Engineer: A tyrosine stands out on one helix of our target, with binder side chains gathered around it. The target is the archaeal large ribosomal subunit protein uL18, and the design is a 69-residue minibinder.

Target: MQFNRKIHGRTDYRKRLSLVKSRLPRLVVRKSLKNTLAQIIEFHENGDKIILSASTKELEKKYGLKASKKNIPSAYLLGILVGKKALAKGIKKVILDIGLYRNIKGSRLYAVLKGSIDAGLDIPHSKEVLPSQDRLEGKHILDYYQKAKKEYNIPDLGKHINEIKAKIIK

Starting binder: MSLYELVDELEPDEKADVVAEGLEDEERYLENMDEAIDEYAEKYGLKDPEGYKERNRAAIRRLLEEYRQ

Analyst: That is the target's Tyr144. Every structure and binding effect here is computed, not measured.

Engineer: Take E5D with A36Q. The binder's loop residue Glu5 forms a salt bridge with target Lys31, and Ala36 in binder helix 2 rests against target Asn103. Is this mutant a better binder?

Analyst: No, it is predicted to be poorer, so the start remains our working design. No reliable pose emerges. Aspartate may fall short of the lysine, or glutamine may crowd the interface.

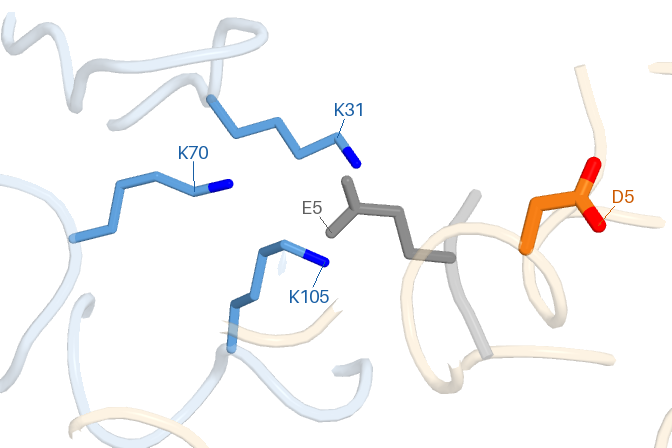
E5D near target Lys31 and Lys70, with the old side chain gray, the new one orange and target residues blue. Throughout, dashed lines are the polar contacts of just the one model drawn; a bond that most other predictions lack is treated as absent in the text.

Engineer: In binder helix 1, Glu14 pairs with target Lys70 and Arg108, while Ala16 nestles among target His140, Ile141 and Tyr144. Does binding go down after E14Y and A16I?

Analyst: Yes, predicted binding drops sharply, and the placement is uncertain. Tyrosine gives up the negative charge, and branched isoleucine may not fit where alanine does.

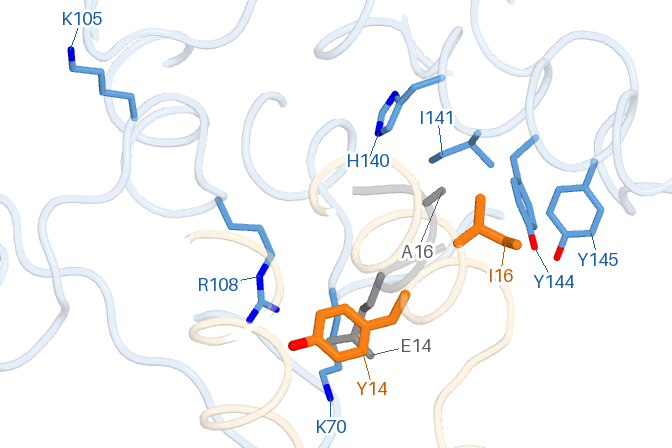
E14Y and A16I with target Lys70, Arg108, His140, Ile141 and Tyr144.

Engineer: E14K changes that same partner of target Lys70 and Arg108, and E24D shortens a helix 1 glutamate paired with target Arg135. Should we expect improvement?

Analyst: No, expect a decline. Lys14 only grazes target Lys70, and Asp24 hardly reaches target Arg135. The binder shifts, and its Asp13 loses hydrogen bonds to target Asn71 and Tyr145. Placing a positive charge beside basic residues plausibly contributes.

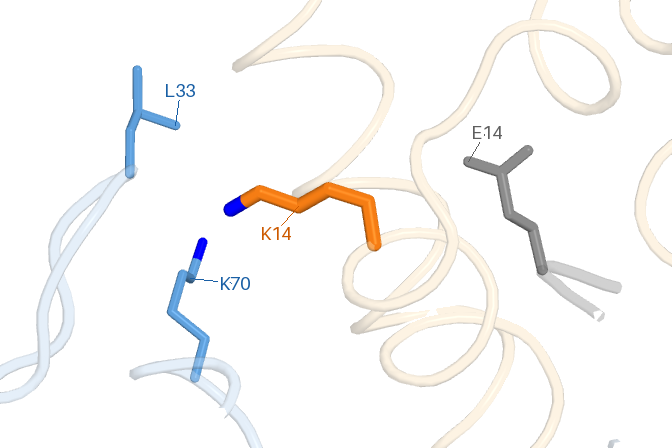
E14K beside target Leu33 and Lys70.

Engineer: Binder Val19 in helix 1 leans on target Tyr144, and Glu39 in helix 2 skims target Leu100 and Arg102. After V19H and E39Q, how well does it bind?

Analyst: Much less well, the prediction says, with no dependable pose. Polar histidine may suit the aromatic ring less than valine does, though the lost charge could also matter.

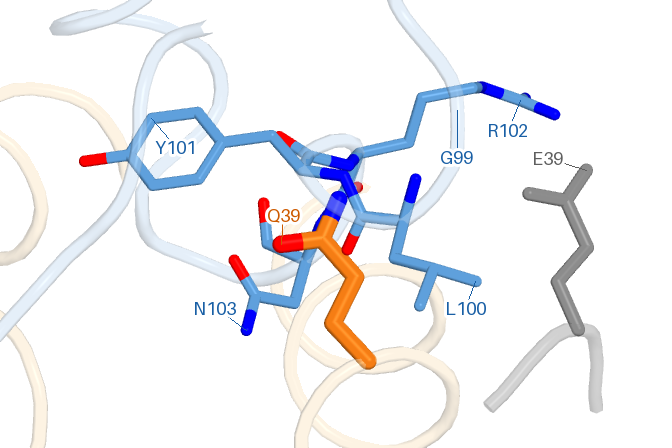
E39Q near target Leu100, Tyr101 and Arg102.

Engineer: In binder helix 2, Ala36 meets target Asn103 and Tyr44 brushes target Leu100. What is the expected outcome of A36L with Y44R?

Analyst: Likely severely impaired relative to the working design. The new contacts cannot be assigned. Both mutants that enlarge Ala36 lose ground, suggesting limited room, but neither changes it alone.

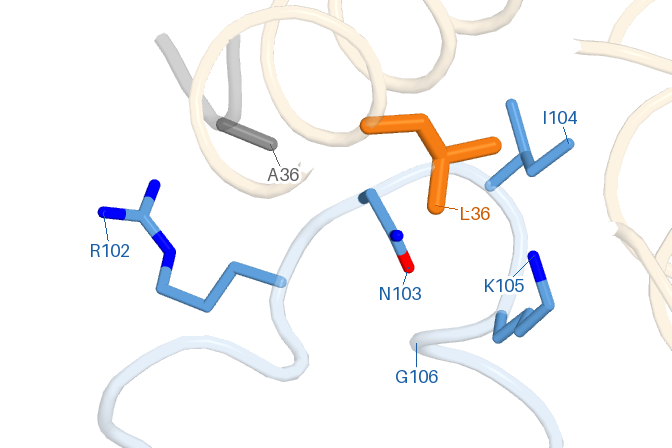
A36L alongside target Arg102, Asn103 and Ile104.

Engineer: E5D again shortens the partner of target Lys31, now with K15M, where the helix 1 lysine lies against target Tyr144. Is this a better binder?

Analyst: No, it is modelled as poorer, without a trustworthy pose. The shorter acid is a suspect in both E5D mutants, although each carries a second mutation.

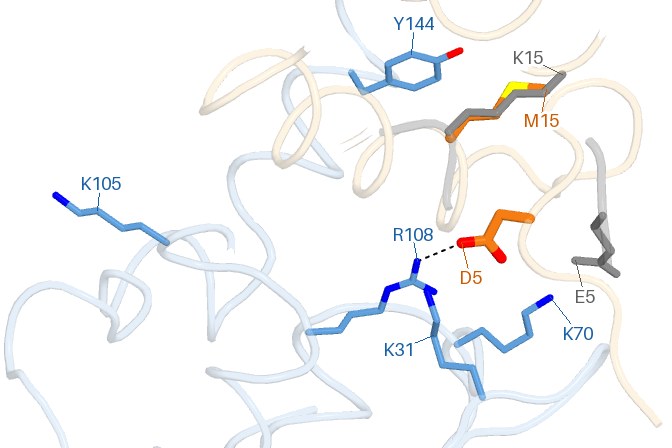
E5D and K15M with target Lys31 and Tyr144.

Engineer: Binder Asp17 in helix 1 touches target Ile72 and hydrogen bonds to its backbone and to target His140. Binder Asn32 in helix 2 has no steady contact. Does binding fall after D17E and N32Q?

Analyst: No, it is predicted to rise, and this becomes the working design. Glu17 keeps those contacts and also presses against target His140, while Gln32 just reaches target Lys105. Binder Glu5 loses its salt bridge, and Ala16 its contact with target His140. The extra methylene may seat the acid more comfortably, but its effect is not isolated.

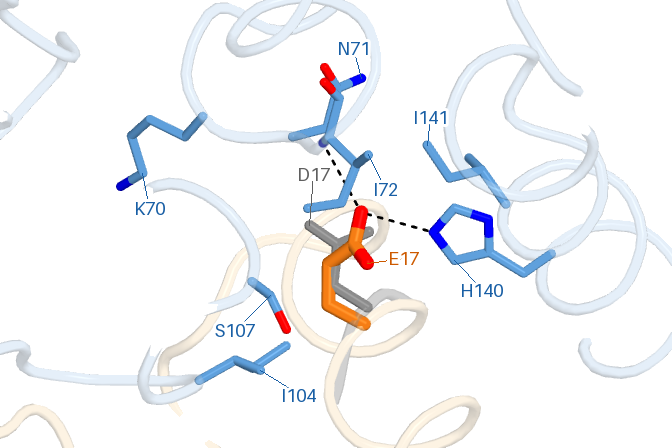
D17E among target Asn71, Ile72 and His140.

Engineer: The binder's loop residue Leu10 has no lasting contact, while Glu14 still pairs with target Lys70 and Arg108. Should L10P with E14L improve things?

Analyst: No, expect weaker binding. Neither new residue engages the target, although binder Glu11 gains a hydrogen bond to target Ser68. The missing salt bridges are a likely cost, and proline may also constrain the loop.

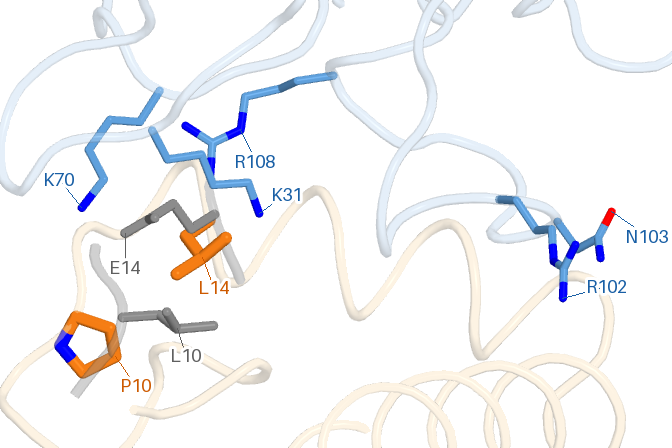
L10P and E14L with target Lys31, Lys70 and Arg108.

Engineer: Binder Asp13 in helix 1 touches target Ser68 and hydrogen bonds to target Asn71 and Tyr145. Glu42 in binder helix 2 has no regular partner. How well does the D13Q and E42Q mutant bind?

Analyst: Far less well, by prediction. Gln13 keeps the bond to target Asn71 and lies against target Ile141 and Tyr145, but no longer bonds to that tyrosine. The binder moves, losing the Glu14 salt bridge to target Lys70 and the Glu24 bridge to target Arg135. This polar niche seems to suit a short acid.

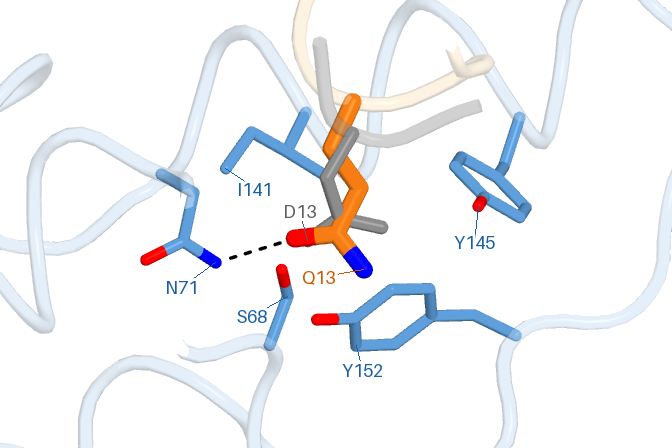
D13Q among target Ser68, Asn71, Ile141 and Tyr145.

Engineer: Binder Pro12, at the start of helix 1, sits against target Tyr145, and Glu42 has no target partner. Give me the expected result of P12L with E42K.

Analyst: Likely greatly impaired, with the pose unresolved. Proline may both start the helix and fit the aromatic ring, while added positive charge could be unwelcome near this basic site.

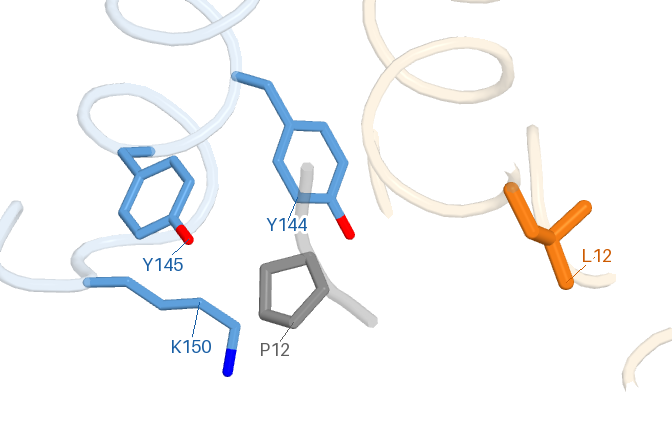
P12L beside target Tyr144, Tyr145 and Lys150.

Engineer: Binder Glu17 touches and hydrogen bonds to target Ile72 and His140, and Gln32 grazes target Lys105. Do E17D and Q32S make a better binder?

Analyst: No, a much poorer one is predicted. Asp17 keeps the hydrogen bonds but loses the packing against target His140, and Ser32 makes no stable contact. That fits a preference for glutamate, though the contacts do not explain so large a drop, and serine may share the blame.

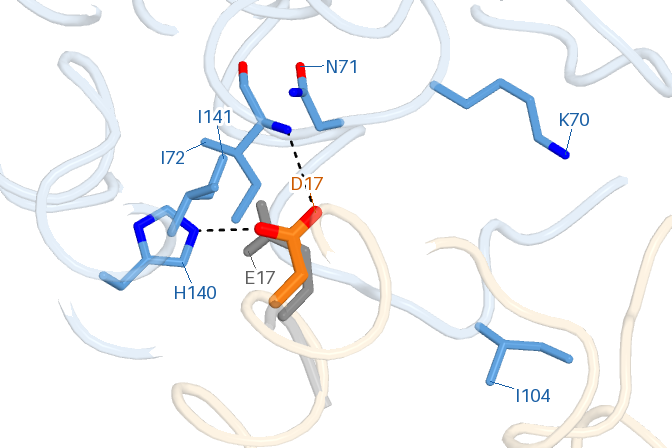
E17D near target Ile72, His140 and Ile141.

Engineer: Binder Asp13 contacts target Ser68, Asn71 and Tyr145, and Glu24 pairs with target Arg135. Does binding go down with D13Y and E24I?

Analyst: Yes, computed binding falls steeply, and no clear pose appears. Both acids disappear, and tyrosine is probably too bulky for the aspartate's niche.

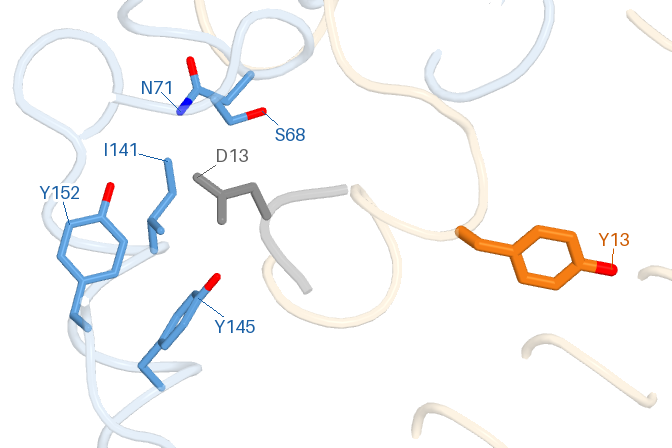
D13Y with target Ser68, Asn71 and Tyr145.

Engineer: Binder Lys15 lies along target Tyr144, and Tyr67 in helix 3 meets target Tyr144 and Lys147. Should we expect a gain from K15V and Y67D?

Analyst: No, expect a large decline. The new geometry is uncertain, but both replacements are shorter and may leave target Tyr144 less covered. Valine is also a weaker helix former.

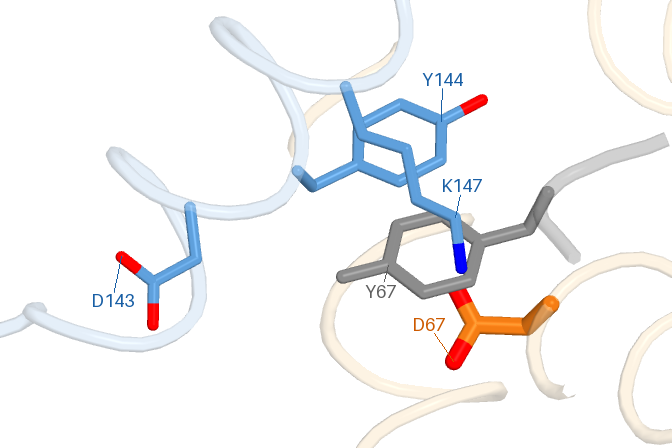
Y67D beside target Asp143, Tyr144 and Lys147.

Engineer: Binder Glu21 in helix 1 hydrogen bonds to target Ser107 and pairs with target Arg135. Asn56 in binder helix 3 has no steady contact. How is binding after E21D and N56Q?

Analyst: It is predicted to be better, so both mutations join the working design. Asp21 keeps the salt bridge without the hydrogen bond, and Gln56 stays off the target. Binder Gln32 now meets target Ile104, while Glu24 releases target Arg135. The shorter acid may suit that arginine, but the contacts offer no clear explanation.

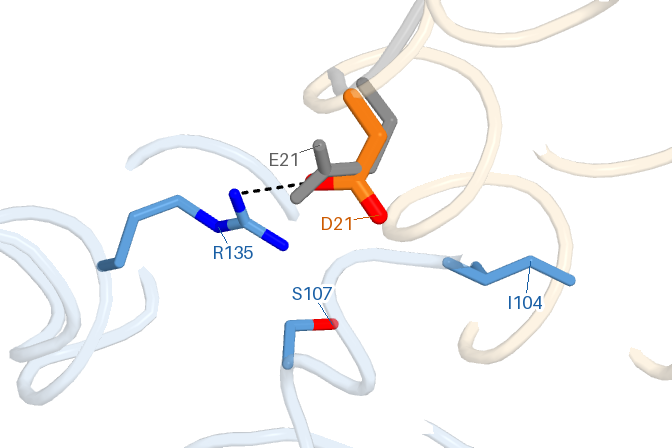
E21D with target Ile104, Ser107 and Arg135.

Engineer: Binder Lys43 in helix 2 and Glu54 in helix 3 make no persistent target contact in the working design. What is expected from K43R with E54A?

Analyst: Likely comparable binding, so the working design stays. Neither replacement engages the target, which probably explains the level prediction.

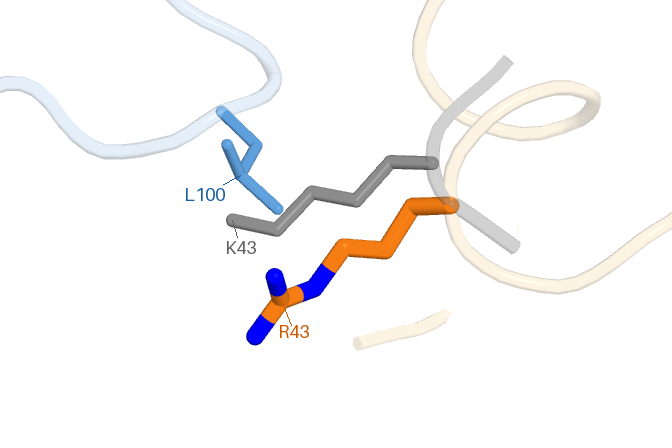
K43R near target Leu100.

Engineer: The binder's loop residue Glu11 pairs with target Lys70, and Glu14 with target Lys70 and Arg108. Is the E11Q and E14W mutant a better binder?

Analyst: No, it is predicted to be far poorer. Gln11 merely rests against target Lys70, and Trp14 finds no lasting partner. The pose shifts, taking binder Pro12 off target Tyr145 and Lys150. Removing both acids probably leaves this basic patch without complementary charge.

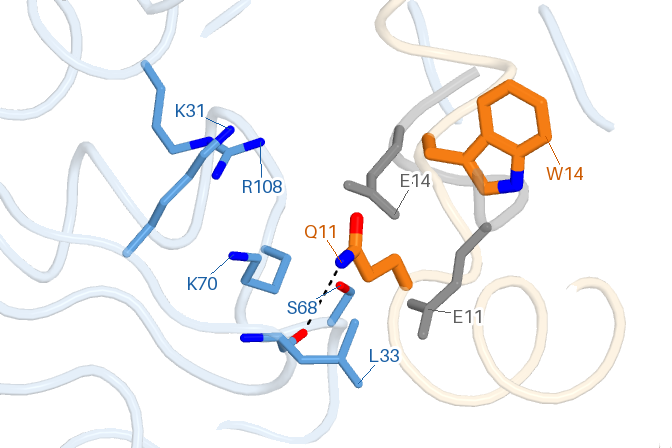
E11Q and E14W with target Lys31, Lys70 and Arg108.

Engineer: Neither binder Gly22 in helix 1 nor its loop residue Lys47 steadily touches the target. Does binding drop after G22L and K47E?

Analyst: No, predicted binding goes up, and both are carried forward. Neither new residue holds a target contact. Binder Tyr67 gains hydrogen bonds to target Asp143 and Lys147, while binder Tyr4, Gln32 and Met33 leave target Ile104. The benefit may be indirect: replacing glycine can steady a helix, and extra negative charge may suit the basic site.

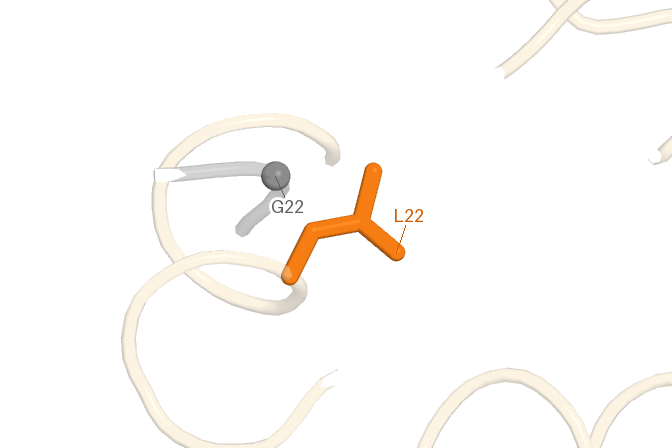
G22L, with no target residue close enough to be drawn.

Engineer: Which design is best overall?

Analyst: The one carrying D17E, E21D, G22L, N32Q, K47E and N56Q, which is predicted to bind far better than the start.

Final binder: MSLYELVDELEPDEKAEVVADLLEDEERYLEQMDEAIDEYAEKYGLEDPEGYKERQRAAIRRLLEEYRQ

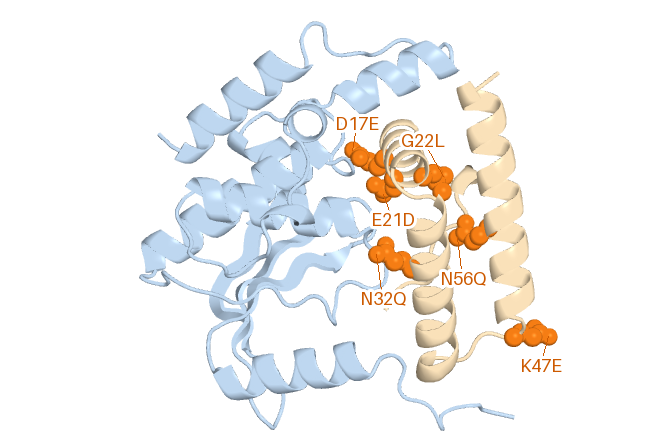
The final complex, with the target pale blue, the binder pale orange and side chains that differ from the start as orange spheres.

Engineer: What does this target want from a binder?

Analyst: The predictions favor acids in and just before helix 1. In the final model, binder Glu11 and Glu14 pair with target Lys70, and Glu14 also with target Lys31. Binder Asp13 hydrogen bonds to target Asn71 and Tyr145, the longer Glu17 reaches the target's Ile72 backbone, His140 and Arg135, and Asp21 engages target Ser107 and Arg135.

They also favor close packing around the target's tyrosines: binder Pro12 against Tyr145, and binder Lys15, Ala16, Val19, Leu63 and Tyr67 around Tyr144. They disfavor removing the acids at binder positions 13 and 14, enlarging the alanines at 16 and 36, and shortening the side chains at 15 and 67. Since the mutations come in pairs, each preference at a single position remains an inference.